The target is an ArsR family transcriptional regulator from the Bacteroidota/Chlorobiota group. Its site combines helical and loop residues from near both ends of the chain, and the binder is a helical miniprotein of 81 residues.

Target sequence: MAAPKNEAFLRPEVQLSAYCKALAHPARIAILKLLAEHGTCTCGAIVEELPLAQATVSQHLRALRAAGLIRVRAEGPRSCYTLDPEGLQAFQRAARFLFVQIEPSPRIPGENRL

Starting binder: SEEEERRAAALPDVVIEFVEDALREGKEEAADIARRFAYRMMAADADEVDRIFEEFLRELEARVGERPVRAVERLTDRYLS

All structures and binding outcomes here come from computation, and none has been measured. Each step mutates the incumbent, the best binder so far, and its mutations are carried forward only if the variant takes over that role.

The first step makes D13L and E28L. Binder D13, in helix 1, forms salt bridges with target R93 and R96, while E28, in helix 2, pairs with target R107. With both leucines, the binder is predicted to hold the target less firmly. No reliable pose emerges. Lost charge pairing is a likely cause, though either mutation could be responsible.

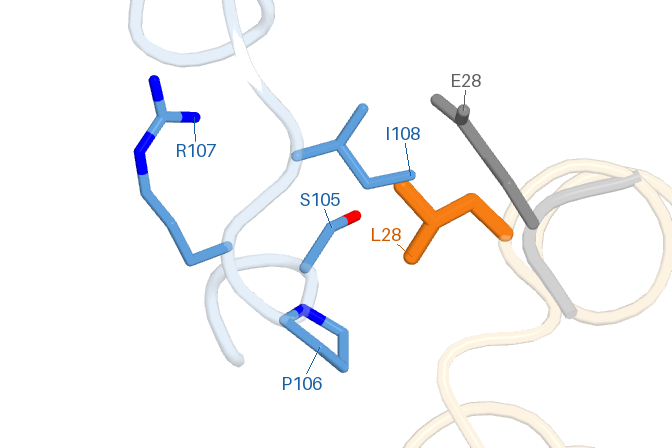
E28L near target S105, P106 and R107, with the old side chain gray, the new one orange and target residues blue. Dashes in these pictures mark polar contacts in a single prediction; the description keeps to bonds found in a majority of the models.

Next come E28Y and A38M in helix 2, replacing the partner of target R107 and an alanine resting on target F97. The computed outcome is about flat for binding. The tyrosine lies against target S105 and P106, and the methionine against target F97 and V100. This packing may offset the salt bridges lost to target R107 and, from binder D13, to target R96.

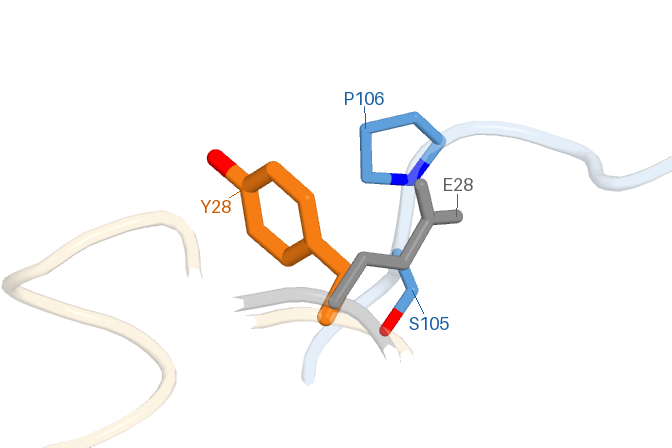
E28Y beside target S105 and P106, with the old binder laid onto the new pose.

I16Q and L23F alter helix 1, where I16 nestles against target R96, F97 and V100, and L23 meets target E103. Predicted affinity falls sharply, and the binder's placement becomes uncertain. A polar amide plausibly suits the greasy surroundings of position 16 poorly, although the phenylalanine may contribute.

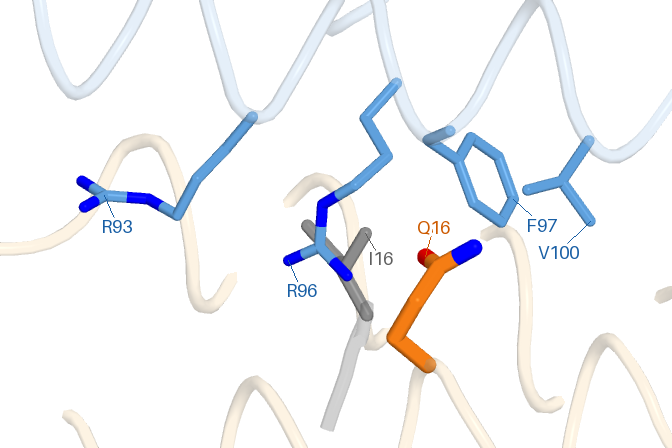
I16Q among target R93, R96, F97 and V100.

P12R and L23Q replace a helix 1 proline that grazes target R93 and the leucine against target E103. The predicted verdict is a greatly improved binder, which becomes the incumbent. The arginine packs against target R93, the glutamine against target V100, and binder M42 gains target A94. Binder E28 loses its salt bridge, and binder R35 its hydrogen bonds to the backbone of target V100 and E103. Removing a proline may steady the helix, but neither mutation is tested alone.

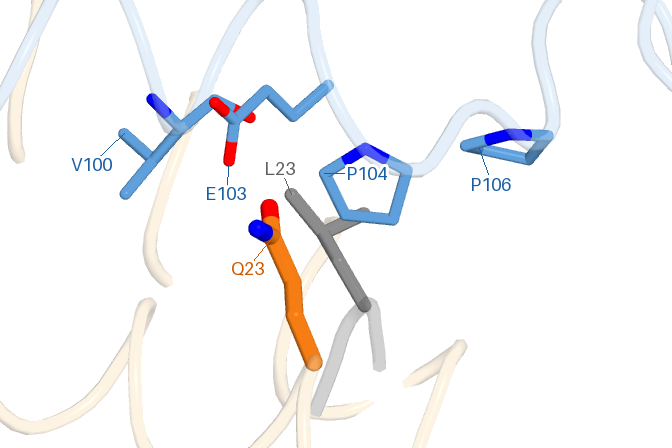
L23Q near target V100, E103, P104 and P106.

I16E and A43M change the isoleucine now lying against target R93, R96 and F97, and an alanine touching target P12. As a result, much predicted affinity is lost, and no dependable pose remains. Despite the nearby arginines, glutamate probably cannot replace hydrophobic packing.

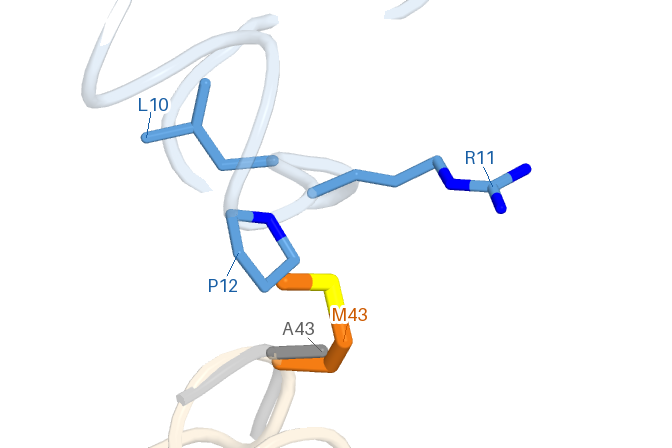
A43M near target L10, R11 and P12, with the variant laid onto the earlier design's pose.

D13Y replaces the aspartate bridging target R93 and R96, and Y79E a helix 4 tyrosine that skims target R96. With these mutations, the binder is expected to hold far less firmly, and its position is unresolved. As in the first step, losing the aspartate's salt bridges is a plausible cause.

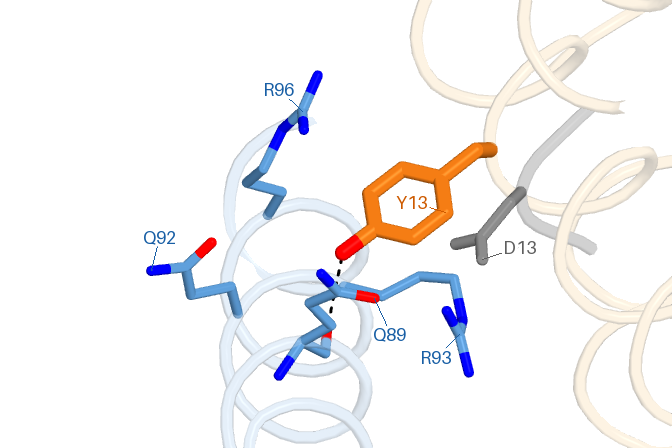
D13Y beside target Q89, Q92, R93 and R96.

The next step pairs A9E, at slight contact with target R93, with I16M, against target R93, R96 and F97. The computed outcome is strongly negative for binding, with no convincing pose. Methionine preserves hydrophobicity, so isoleucine's branched shape may matter, or the added charge at position 9 may be unwelcome.

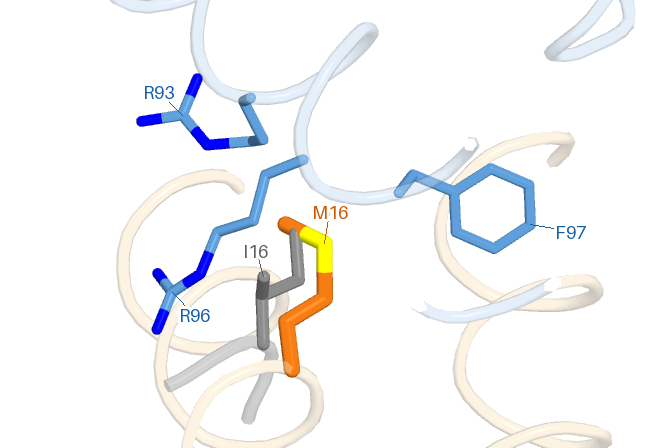
I16M among target R93, R96 and F97.

R35T and M42E both lie in helix 2. R35 now only brushes target F97, V100 and Q101, whereas M42 sits among target P12, R93, A94 and F97. Modelled affinity drops steeply, and the binder finds no clear placement. Putting a carboxylate into this largely nonpolar niche is probably costly.

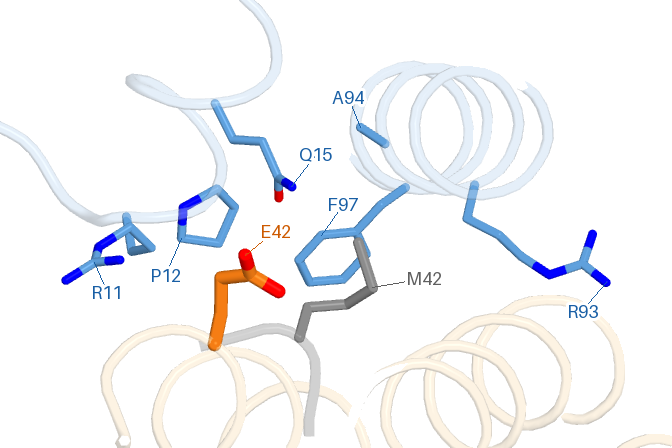
M42E among target P12, R93, A94 and F97.

R12K and I16F change two residues that lean on target R93, the isoleucine also meeting target R96 and F97. The prediction is a badly impaired binder. Both replacements keep those contacts, and the phenylalanine adds target V100. Binder Q23 loses that valine, while binder R35 gains it and target Q101. The contacts do not explain the loss, though the larger ring may fit awkwardly.

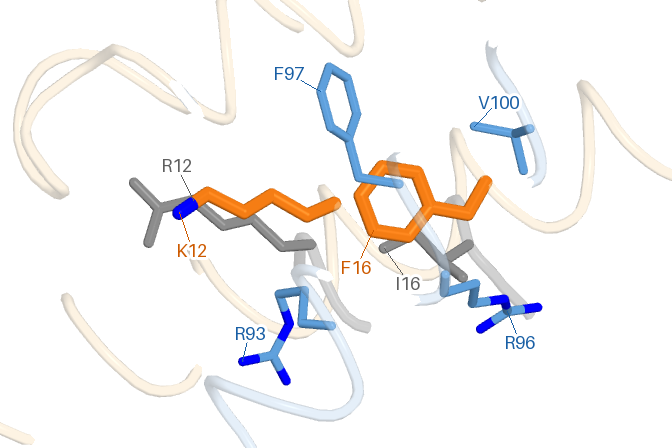
I16F and R12K with target R93, R96, F97 and V100.

D13T and M42Y replace the partner of target R93 and R96 and the methionine between target P12 and F97. Predicted affinity is lost by a wide margin, and no trustworthy pose is found. Threonine cannot form salt bridges, and tyrosine may be too bulky for the niche.

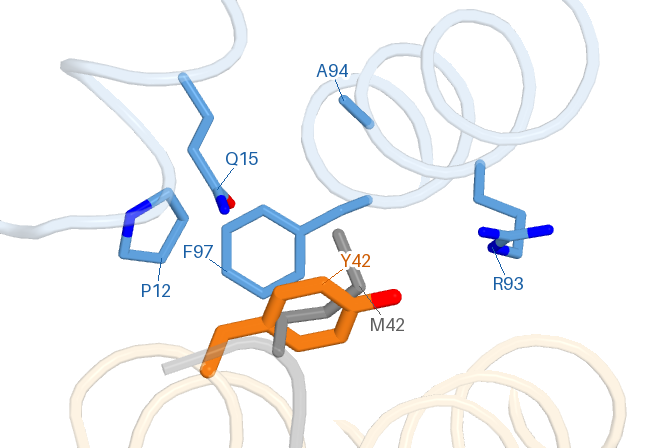
M42Y among target P12, Q15, R93, A94 and F97.

M42I changes that methionine again, alongside Y39N, at a tyrosine that covers target P12 and F97 and hydrogen bonds to target E13. With this pair, the modelled binder holds much less firmly and has no settled pose. Both shorter side chains may leave the target's nonpolar surface poorly covered.

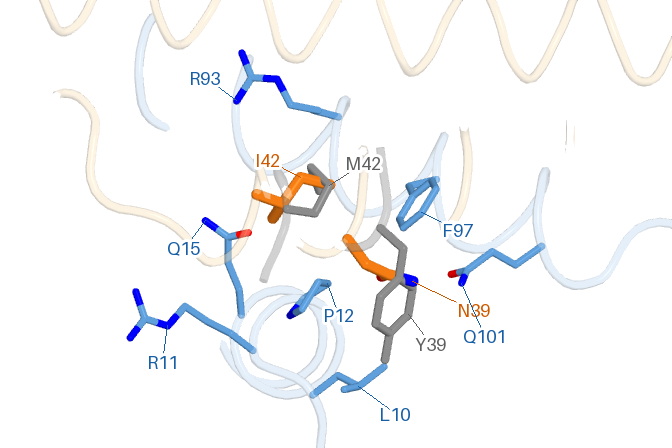
M42I and Y39N near target L10, P12, R93 and F97.

V19A and Q23V alter two helix 1 residues in contact with target V100. The computed effect on binding is roughly neutral. The alanine still reaches that residue, while the new valine only skirts it. Binder Y39 loses its hydrogen bond to target E13, but binder R35 gains one to the backbone of target V100, perhaps in compensation.

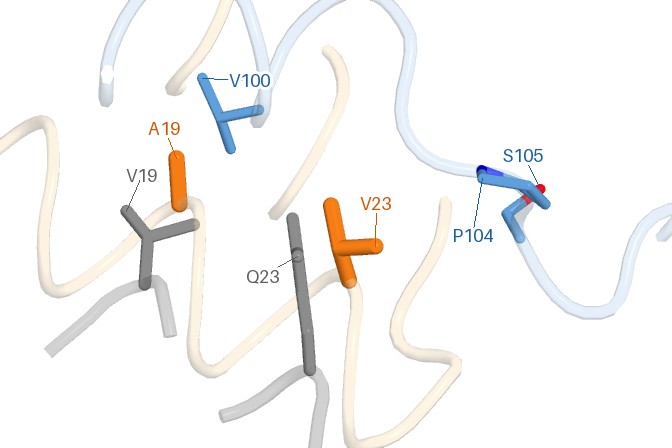
Q23V and V19A near target V100, P104 and S105.

I16Q returns with R35V, changing the isoleucine against target R93, R96 and F97 and an arginine with only glancing contacts. Expected affinity falls far below the incumbent's, and the pose is uncertain. Two large losses sharing I16Q point toward the glutamine without isolating it.

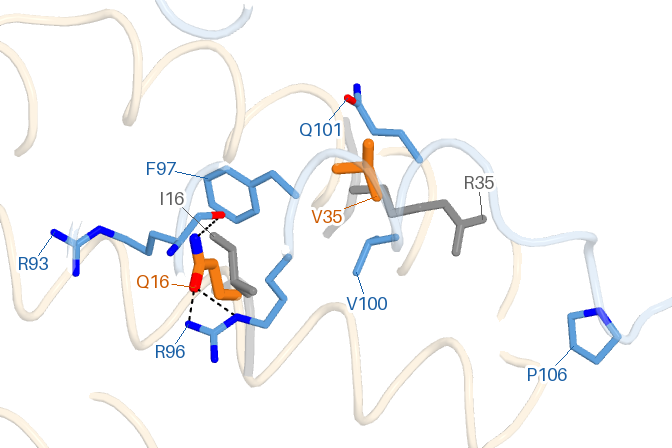
I16Q and R35V with target R93, R96, F97, V100 and Q101.

A43S and A44S sit where helix 2 runs into a loop. A43 touches target P12, and A44 has no persistent partner. The computed verdict is an improved binder, and it becomes the incumbent. S43 only grazes target R11 and P12, and S44 remains free, so contacts do not account for the gain. Serines may simply suit an exposed helix end.

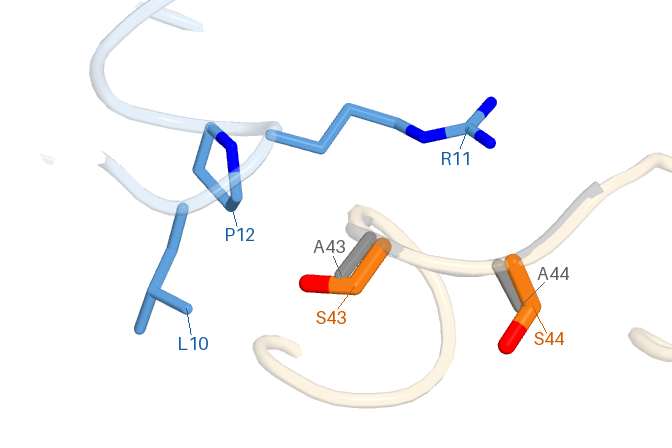
A43S and A44S near target L10, R11 and P12.

V19A shortens a contact with target V100, while Y39F removes the hydroxyl that bonds to target E13. Predicted affinity is neither clearly gained nor lost. The alanine scarcely reaches its partner, which binder R35 now contacts, and the phenylalanine covers target L10, P12 and F97. The ring at position 39 seems to matter more than its hydrogen bond.

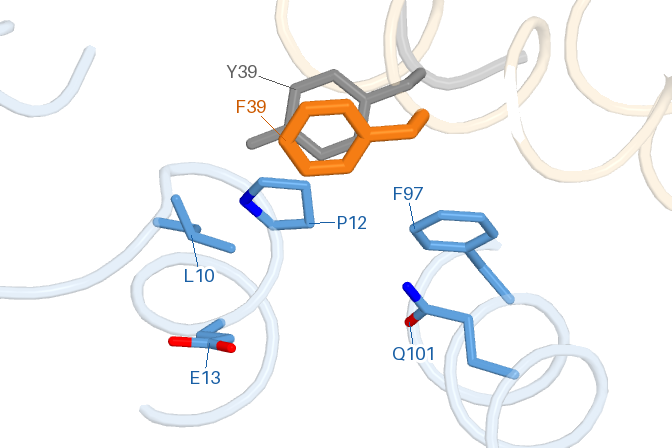
Y39F among target L10, P12, E13 and F97.

A9L and D45S replace an alanine at the fringe of target R93 and a loop aspartate that now lacks a steady partner. With them, the binder is predicted to grip far less firmly. The leucine packs against target R93 and the serine against target F9, but binder M42 loses target P12. New peripheral contacts may come at the expense of central fit.

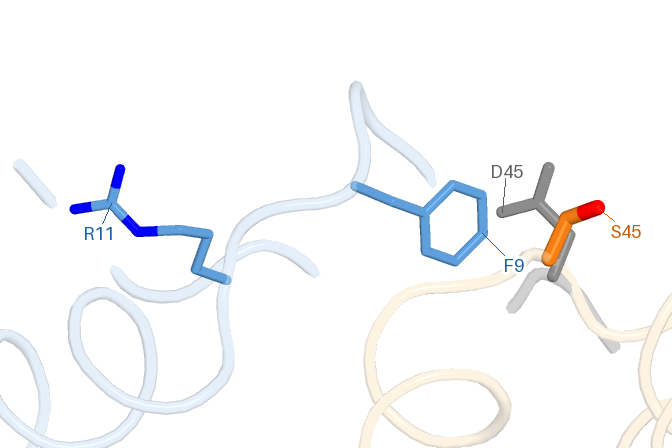
D45S beside target F9 and R11.

R35K and M42Q change the arginine skimming target F97, V100 and Q101 and the methionine against target P12, R93 and A94. The computed result is heavily negative for binding. The lysine stays marginal, while the glutamine meets target R93 and F97 but misses target P12 and A94. An amide appears a poor substitute for methionine's nonpolar tip.

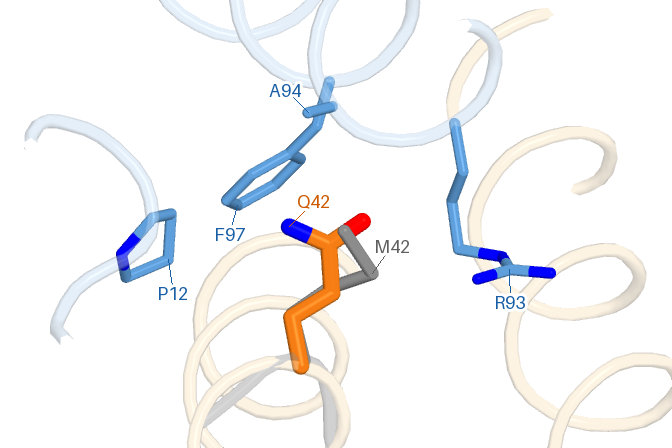
M42Q among target P12, R93, A94 and F97, with the old binder laid onto the new pose.

E17F and S44F replace a helix 1 glutamate that hardly reaches target R96 and the unengaged loop serine. Predicted affinity falls. Binder F17 lies against target R96, and binder F44 brushes target F9. The rings may bury too little surface to help, and removing an acid near the target's arginines may also cost something.

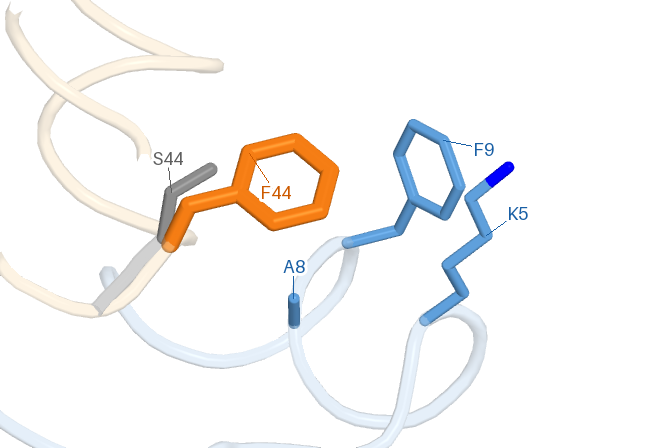
S44F near target K5, A8 and F9, with the old binder laid onto the new pose.

V19I and E28R change the valine on target V100 and the glutamate now hydrogen bonded to target S105. The prediction is an improved binder, which becomes the incumbent. The isoleucine keeps the valine's contact, while the arginine has no lasting partner. Fuller packing or altered charge could be responsible, and the two are not separated.

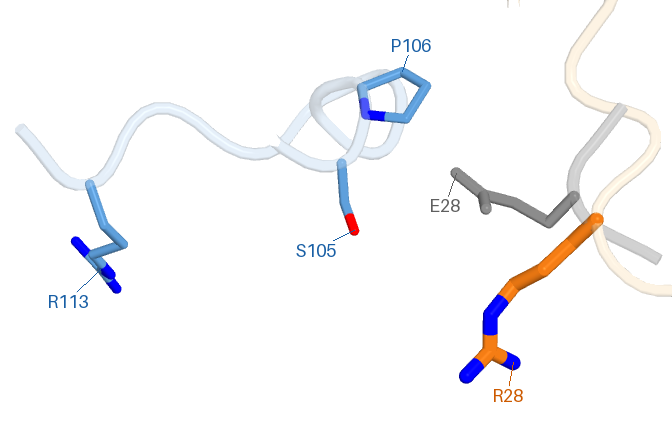
E28R near target S105, P106 and R113.

This last incumbent is the best design overall and is predicted to bind far better than the start. It carries P12R, V19I, L23Q, E28R, A43S and A44S.

Final binder: SEEEERRAAALRDVVIEFIEDAQREGKREAADIARRFAYRMMSSDADEVDRIFEEFLRELEARVGERPVRAVERLTDRYLS

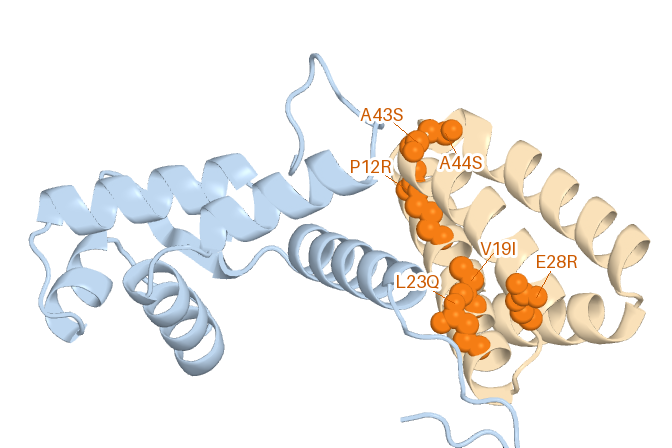
The final complex, with the target pale blue, the binder pale orange and side chains that differ from the start as orange spheres.

The predictions favor a binder that fits nonpolar side chains around target F97 and V100 and offers acids to target R93 and R96. In binder helix 1, D13 and E20 supply the salt bridges, I16 and I19 the branched hydrophobic packing, and R12 and Q23, favored as a pair, the flanking contacts. In binder helix 2, A38 meets target F97, position 39 appears to need an aromatic ring, and position 42 a flexible, nonpolar methionine. Small polar residues suit binder positions 43 and 44, and position 28 needs no salt bridge.

Every variant that replaces binder D13, I16 or M42 is predicted to bind worse, though always with a second mutation present. The predictions therefore argue against removing the charge at 13, changing shape or adding polarity at 16 and 42, and adding hydrophobic bulk at the rim merely to gain contacts.